User: The target is a SpoVT-AbrB domain-containing protein from Comamonadaceae.

Target sequence: MPTVTVSSKFQVVIPQTIREQMAIEPGARFSVVRHGKAIELIPVPTLEELQAELRGIPTDIVDDPERF

Starting antibody Fv, with heavy (HC) and light (LC) chains each numbered sequentially: VH: QVQLQESGPGLVKPSQTLSLTCSFSGFSFKTGFSLVGWIRQPSGKGLEWLAHIDYTGSATYNPSLKSRLTISKDTSKNQVSLKITSVTAADTAVYFCARIIRIIYVLSSWGQGTLVTVSS VL: DIQMTQSTSSLSASVGDRVTITCRASQSIENYLNWYQQKPGKAVKLLIYWASKLYSGVPSRFSGSGSGTDYTLTISSLQQEDFATYFCQQSYDSAPTFGQGTKLEIK

Backbone model:
Amino acid sequence: MPTVTVSSKFQVVIPQTIREQMAIEPGARFSVVRHGKAIELIPVPTLEELQAELRGIPTDIVDDPERF
Amino acid sequence: QVQLQESGPGLVKPSQTLSLTCSFSGFSFKTGFSLVGWIRQPSGKGLEWLAHIDYTGSATYNPSLKSRLTISKDTSKNQVSLKITSVTAADTAVYFCARIIRIIYVLSSWGQGTLVTVSS
Amino acid sequence: DIQMTQSTSSLSASVGDRVTITCRASQSIENYLNWYQQKPGKAVKLLIYWASKLYSGVPSRFSGSGSGTDYTLTISSLQQEDFATYFCQQSYDSAPTFGQGTKLEIK
């Protein structure tokens, strides 16, 4: 299981094995969510996925500027 | 509109494996925005979270039940399944599946539930 | 494992009453607290998330408050359709847990 170290500028590098498994490309965007003591990176959905995923999600959640 | 529907055996004998299937529509299970999870409620009792799974197959289990639970997904069929091994009368409950909005971790939409009775 | 306690299992009230339902966590959960409504034969409904945010489509008579370990759900003027069982649930860690529920009954 890969581990990462937070830099002095609070940066982490996503491990190559995970980048390959998730097909992450440069320029990819993620929502960053705190879940207890864990930090989760969740890919921002495509337009098609936004149409399906957002039907039940309140608009204020999607537009929350604290996610960026 | 988001819809989820549970499918299960109704009756299971003690020591057997209980298998449940959740079929859903109205949201994408191809990214990390949604999880699908299972919750149960014994008659007249509270709600107990069992497990949830993301689109990659990464699963989280209730620690007290983990040794008996297996959650799996079939993304192409929009289905998530749960197996509970070695059932006893204590596993008699209504079983719900639910969509979890991961960015706020809420059970935003629930199925209506399916009763499973464990009896000889 | 974070335990959620709803000390009142049943509560009687009349239409028009202001009702509060309490929930306590075994540790601070930093407002990662949701409220749900359950009626027999119906799908469970999300009411409140993040302690105080009203979910879409939920009547404004529902509100949530609290912090740390102590949280409340308030119904400002009880309606006939509000007789149900209410559950709190923590979303602080990866293993969500529910309170035992508070059944709201007609007086």
């Amino acid at each position: 299981m890969p581990t990462v170290t937070v830099s002095s500028k609070f940066q982490v590098v996503i491990p190559q094995t995970i980048r390959e498994q998730m097909a992450i490309e440069p320029g990819a965007r993620f929502s960053v969510v705190r879940h207890g003591k864990a930090i989760e990176l969740i890919p921002v959905p495509t337009l098609e996925e936004l149409q399906a995923e957002l039907r039940g999600i309140p608009t204020d959640i999607v537009d929350d500027p604290e996610r960026f | 509109q988001v819809q989820l529907q549970e499918s299960g055996p109704g009756l299971v004998k003690p020591s057997q494996t209980l298998s449940l299937t959740c079929s859903f529509s109205g949201f994408s299970f191809k990214t990390g925005f949604s999880l699908v999870g299972w919750i149960r409620q014994p008659s007249g009792k509270g709600l107990e979270w069992l497990a949830h799974i993301d689109y990659t197959g990464s699963a989280t289990y209730n620690p007290s039940l983990k040794s008996r639970l297996t959650i799996s997904k079939d993304t192409s069929k929009n289905q998530v399944s749960l197996k509970i091994t070695s059932v006893t009368a204590a596993d008699t409950a209504v079983y719900f599946c639910a969509r979890i909005i991961r960015i706020i971790y809420v059970l935003s939409s629930w199925g209506q539930g399916t009763l499973v009775t464990v009896s000889s | 494992d974070i335990q959620m306690t709803q000390s009142t299992s049943s509560l009687s009230a009349s239409v028009g009453d202001r009702v509060t339902i309490t929930c306590r966590a075994s540790q601070s959960i930093e407002n990662y607290l949701n409220w749900y409504q359950q009626k027999p034969g119906k799908a469970v409904k999300l009411l409140i998330y993040w302690a105080s945010k009203l979910y879409s489509g939920v009547p404004s008579r529902f509100s949530g408050s609290g912090s740390g370990t102590d949280y409340t759900l308030t119904i400002s003027s009880l309606q006939q359709e509000d007789f149900a069982t209410y559950f709190c649930q923590q979303s602080y860690d990866s293993a969500p847990t529910f309170g035992q529920g508070t059944k709201l009954e007609i007086k």

All structures and effects on binding here come from computation, not experiment.

What does HC Y55K with LC Y55K and S91T do?

Reply: This mutant is predicted to bind more weakly. Neither it nor the starting antibody docks reliably, so contacts cannot explain why. The start remains the parent sequence, on which the next mutant is built.

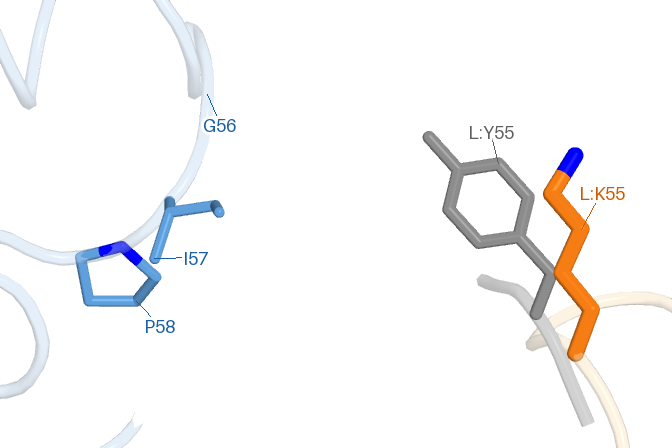
LC Y55K by target Gly56, Ile57 and Pro58, with the old side chain gray, the new one orange and the target blue. Each close-up shows one of several predicted models, with close polar atoms joined by dashes; the text goes by what most predictions agree on, which may be fewer bonds.

User: And HC T31G with LC E30I and Y32D?

Reply: These mutations are expected to enhance affinity, and all enter the parent sequence. A defined pose emerges: the HC Gly31 backbone hydrogen-bonds to target Glu53, while LC Asp32 forms a salt bridge with target Arg34, which LC Ile30 grazes. Charge pairing plausibly helps, though no single mutation can be credited.

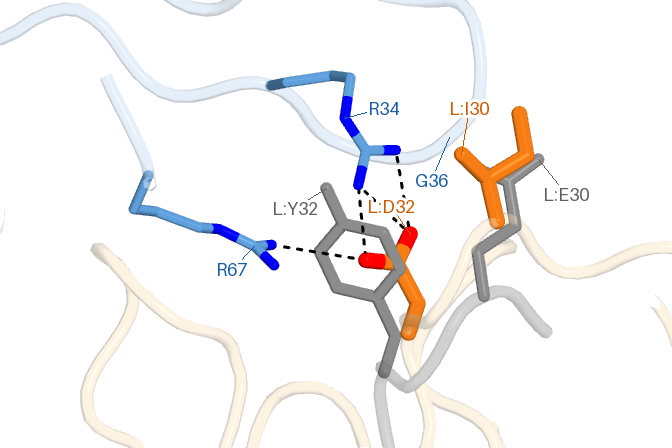
LC Y32D and E30I with target Arg34, Gly36 and Arg67.

User: What about HC R102A?

Reply: It is expected to reduce affinity and is dropped. HC Arg102 pairs with target Glu40 and rests against Ile42. Alanine lacks that charge and reach, and the pose becomes uncertain.

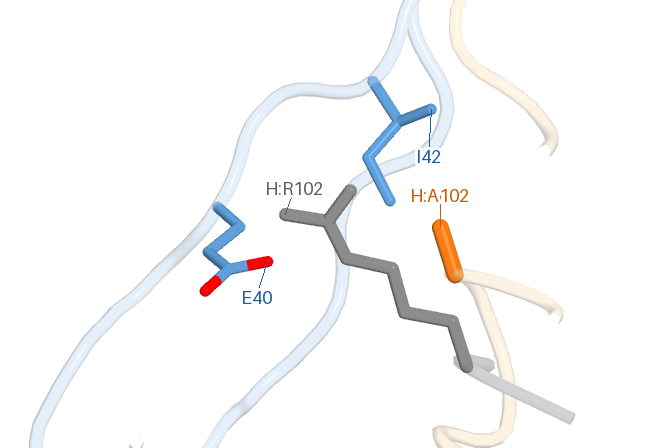
HC R102A with target Glu40 and Ile42.

User: How does LC P96W fare?

Reply: Weaker binding is predicted, so the parent sequence stands. LC Pro96 has no lasting target contact, and with tryptophan the antibody has no reliable placement, leaving the cause unclear.

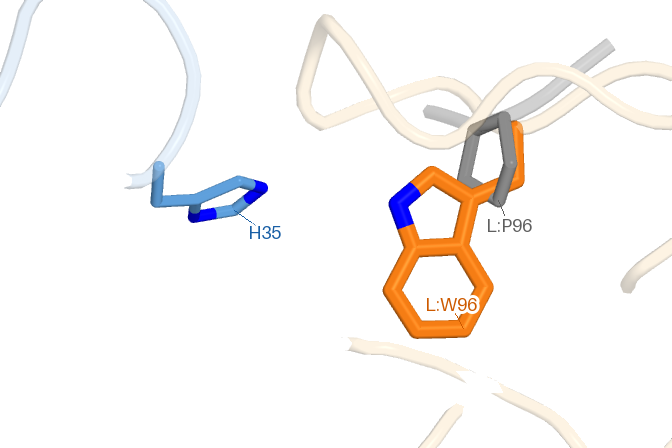
LC P96W with target His35.

User: What about HC I101R plus LC S56L?

Reply: The mutant is predicted to bind more tightly and becomes the parent sequence. HC Ile101 lies against target Ile57, whereas arginine hydrogen-bonds to the backbone of target Glu53 and Arg55. LC Leu56 trades serine's contact with target Pro58 for a brush with Arg55 and Gly56.

The pose also moves. HC Arg99 now pairs with target Glu53, and HC Ile103 and Ile104 cover target Ile57, while HC Ser28 and Gly31 lose contacts. The gain may reflect this wider rearrangement.

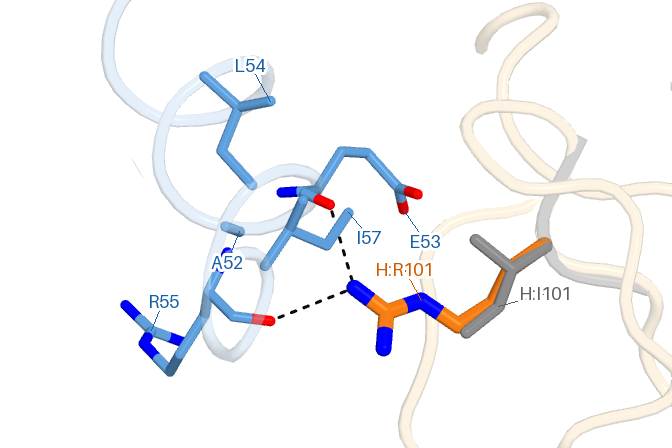
HC I101R with target Glu53, Arg55 and Ile57, the old binder overlaid on the new pose.

User: And reverting with HC G31T?

Reply: This is expected to enhance affinity and is kept. Glycine, its hydrogen bond already gone, only skims target Glu49, while threonine sits against target Pro45. In this pose, a side chain apparently has something to fill.

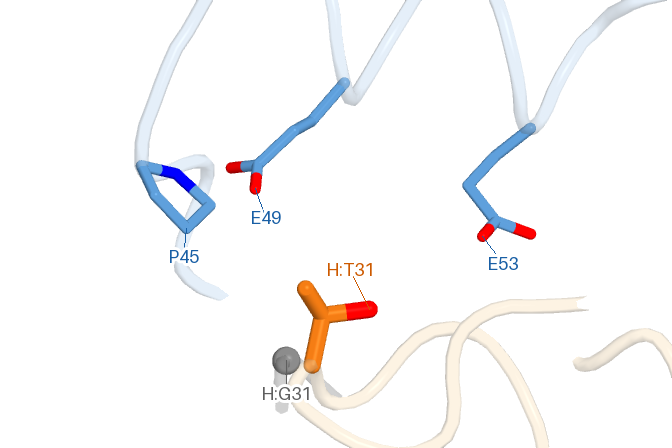
HC G31T with target Pro45, Glu49 and Glu53.

User: What do HC I103G and I104M do?

Reply: They are expected to reduce affinity, and neither is retained. HC position 103 keeps only a faint contact with target Val33, and methionine loses HC Ile104's hold on target Ile57. The pose shifts, breaking the bonds from HC Arg99 and Arg101 to target Glu53. The isoleucines may help seat CDR-H3.

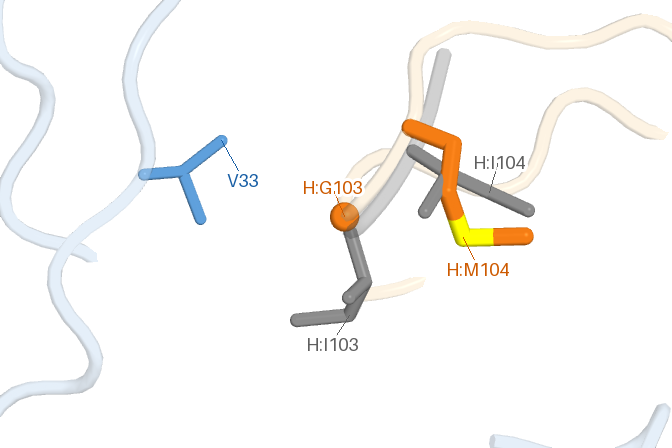
HC I103G and I104M with target Val33, the old binder overlaid on the new pose.

User: What about HC R102A and LC P96W together?

Reply: The pair is predicted to bind more tightly and joins the parent sequence. HC Ala102 gives up arginine's contacts with target Glu40 and Ile42, but its backbone hydrogen-bonds to target His35. LC Asp93 gains a salt bridge to target Lys37, HC Tyr105 loses its hydrogen bonds to target His35 and Glu40, and LC position 96 still makes no steady contact.

Each mutation was unfavorable alone on an earlier parent sequence, so either the pairing or the intervening changes could explain the reversal.

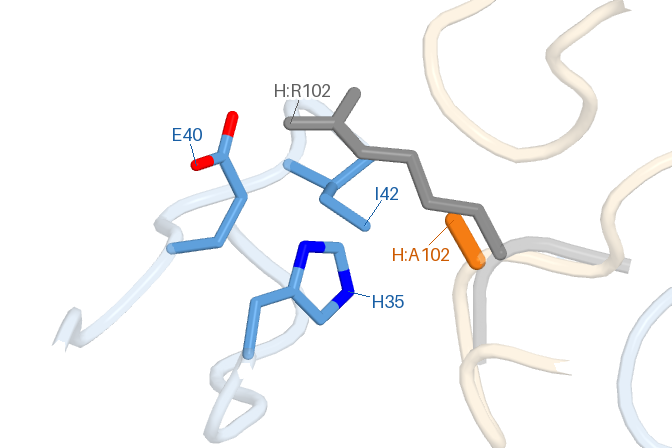
HC R102A with target His35, Glu40 and Ile42.

User: And LC Y49L, in the framework?

Reply: Tighter binding is predicted, and leucine is carried forward. Tyrosine only grazes target Ile57 and Pro58, while leucine nestles against target Ile61, probably a better hydrophobic fit. HC Arg101 also gains a salt bridge to target Glu53.

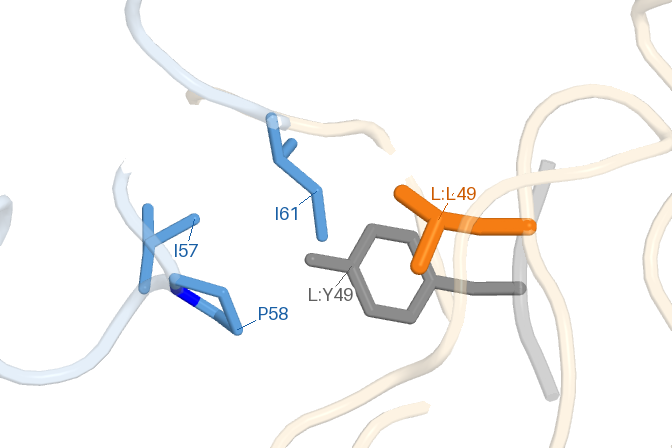
LC Y49L with target Ile57, Pro58 and Ile61.

User: What does HC G32V do?

Reply: It is expected to reduce affinity sharply, so glycine stays. HC Gly32 lightly touches target Ile42, and with valine no dependable pose remains. CDR-H1 may need glycine's small size or backbone freedom.

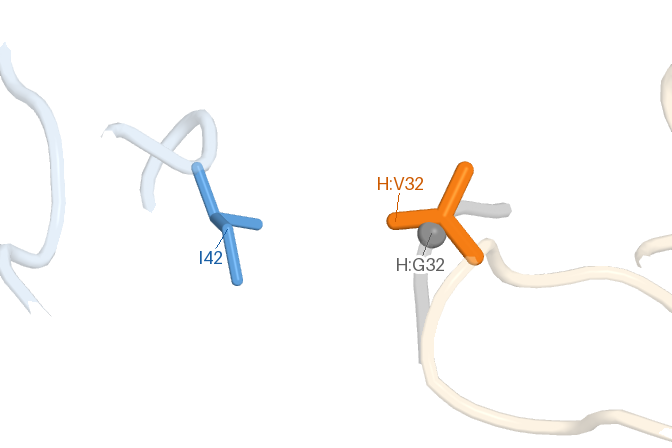
HC G32V with target Ile42.

User: How about LC I30L with L49V?

Reply: This mutant is predicted to bind more tightly and is the new parent sequence. Where LC Ile30 skims target Arg34 and Arg67, leucine's backbone hydrogen-bonds to Arg67. Valine preserves the contact with target Ile61, and LC Tyr55 now meets target Pro58. The mutations' contributions cannot be separated.

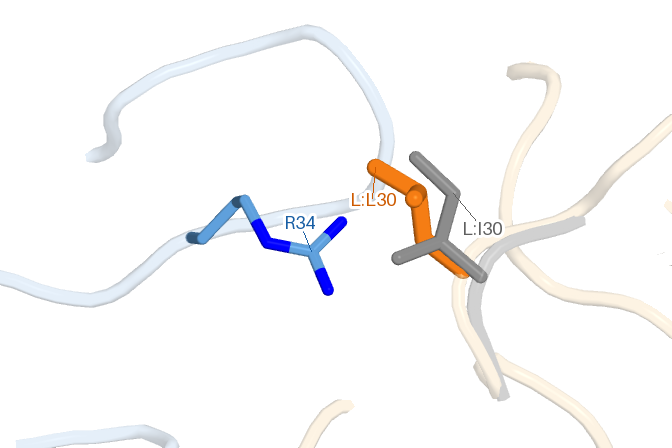
LC I30L with target Arg34.

User: And HC F33R with I104L?

Reply: Much weaker binding is predicted, and both are discarded. HC Phe33 lies among target Ile42, Val44, Glu49, Leu50 and Glu53, and HC Ile104 against target Ile57, but the mutant has no settled pose. Putting a charge into phenylalanine's partly hydrophobic site is a likely cause, though I104L may contribute.

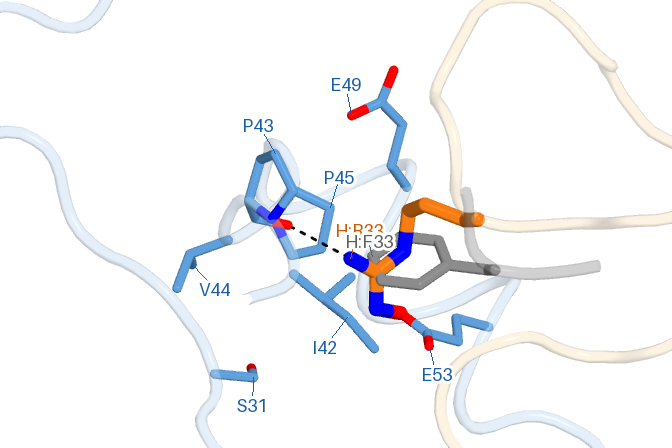
HC F33R with target Ile42, Val44, Glu49 and Glu53.

User: What about LC W50Y?

Reply: It is expected to reduce affinity, so tryptophan remains. Its broad ring spans target Ile61, Arg67 and Phe68. Tyrosine keeps only Arg67 of these and adds a hydrogen bond to the target Glu66 backbone, while LC Leu30 and Asn31 lose their bonds to Arg67. The larger aromatic surface seems worth more than the new bond.

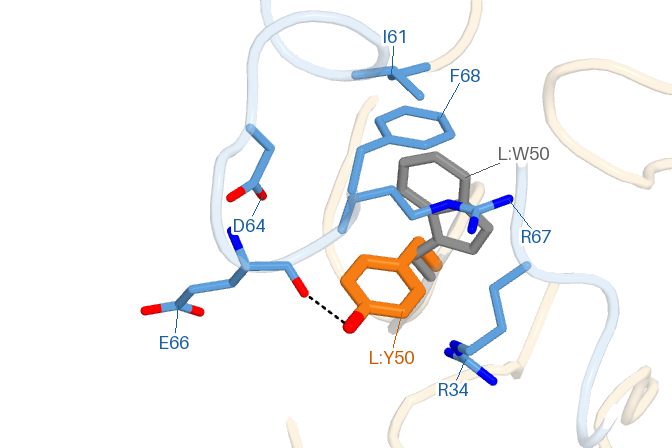
LC W50Y with target Ile61, Glu66, Arg67 and Phe68.

User: What happens with HC G32L and I103V?

Reply: The mutant is predicted to bind far more weakly and is set aside. Leucine presses on target Ile42, which glycine only brushes, and valine contacts target Leu54 instead of Ile57. HC Phe33 loses target Val44, Glu49 and Leu50. Bulk at HC position 32 may dislodge its neighbor, consistent with G32V, although I103V could share the blame.

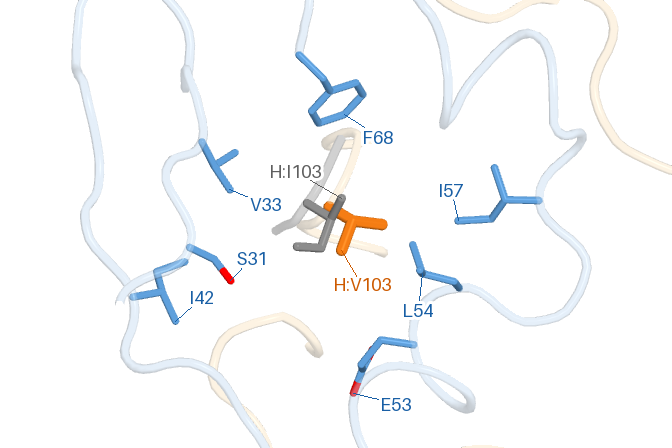
HC I103V with target Val33, Leu54 and Ile57.

User: And LC S91R?

Reply: This is expected to reduce affinity greatly and is not adopted. Serine sits lightly by target His35 and Gly36, whereas arginine brings a positive charge near target Arg34, suggesting repulsion. HC Phe33 also slips off target Val44 and Glu49.

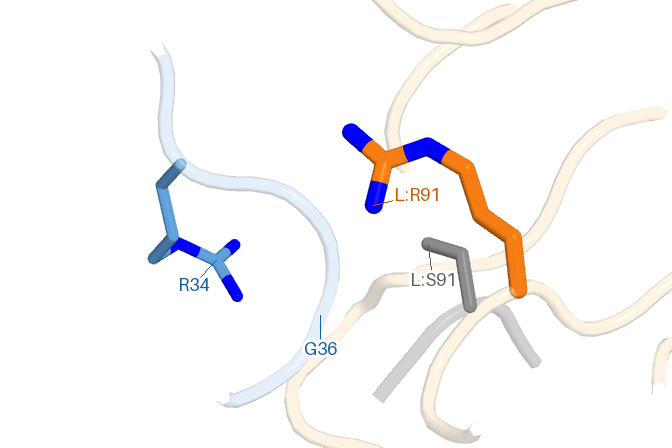
LC S91R with target Arg34 and Gly36.

User: What does HC T31H do?

Reply: Predicted affinity is essentially unchanged, and the parent sequence keeps threonine. Both side chains rest on target Pro45, so either seems sufficient.

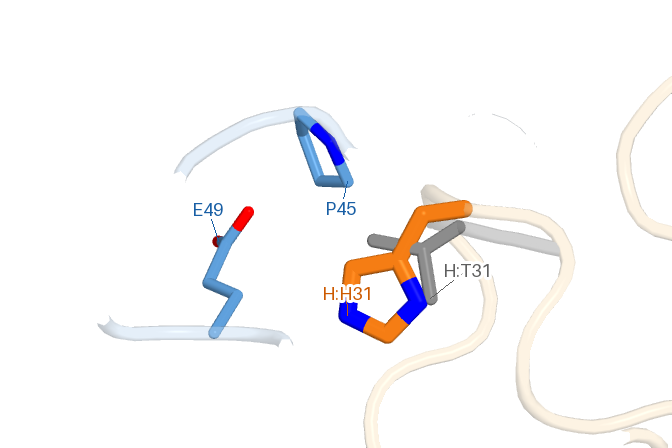
HC T31H with target Pro45 and Glu49.

User: Which design is best overall?

Reply: The current parent sequence, which is predicted to bind far more tightly than the start, with a confidently modelled interface. It carries HC I101R and R102A, and LC E30L, Y32D, Y49V, S56L and P96W.

Final sequence: VH: QVQLQESGPGLVKPSQTLSLTCSFSGFSFKTGFSLVGWIRQPSGKGLEWLAHIDYTGSATYNPSLKSRLTISKDTSKNQVSLKITSVTAADTAVYFCARIRAIIYVLSSWGQGTLVTVSS VL: DIQMTQSTSSLSASVGDRVTITCRASQSILNDLNWYQQKPGKAVKLLIVWASKLYLGVPSRFSGSGSGTDYTLTISSLQQEDFATYFCQQSYDSAWTFGQGTKLEIK

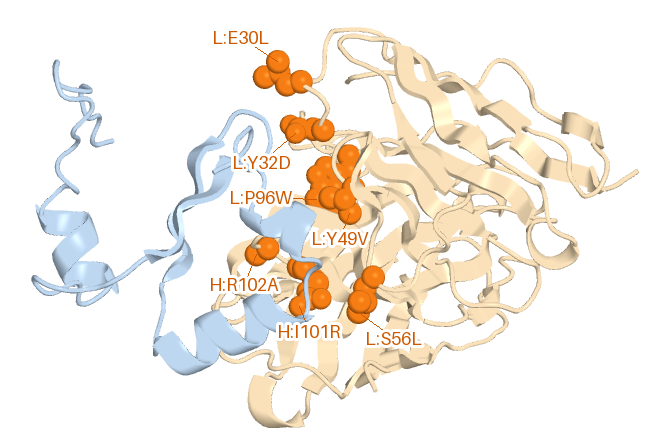
The final complex, with the target pale blue, the binder pale orange and side chains that differ from the start as orange spheres.

User: What does this target want from a binder?

Reply: The predictions favor hydrophobic anchors flanked by matched charges. The aromatic anchors are HC Phe33, by target Ile42, Val44 and Leu50, and LC Trp50, across target Ile61, Arg67 and Phe68. Aliphatic side chains suit HC 103 and 104 on target Ile57, and LC 49 on target Ile61. Threonine or histidine at HC 31 covers target Pro45.

For charge, they favor HC Arg99 and Arg101 facing target Glu53, LC Asp32 facing target Arg34 and Arg67, and LC Asp93 facing target Lys37. Backbone hydrogen bonds link HC Ala102, favorable only when tried alongside LC Trp96, to target His35, and LC Leu30 and Asn31 to target Arg67.

They disfavor bulk at HC Gly32, a positive charge at LC 91 and a smaller ring at LC 50. Less certainly, since those mutations came in pairs, they also disfavor replacing HC Phe33, Ile103 or Ile104.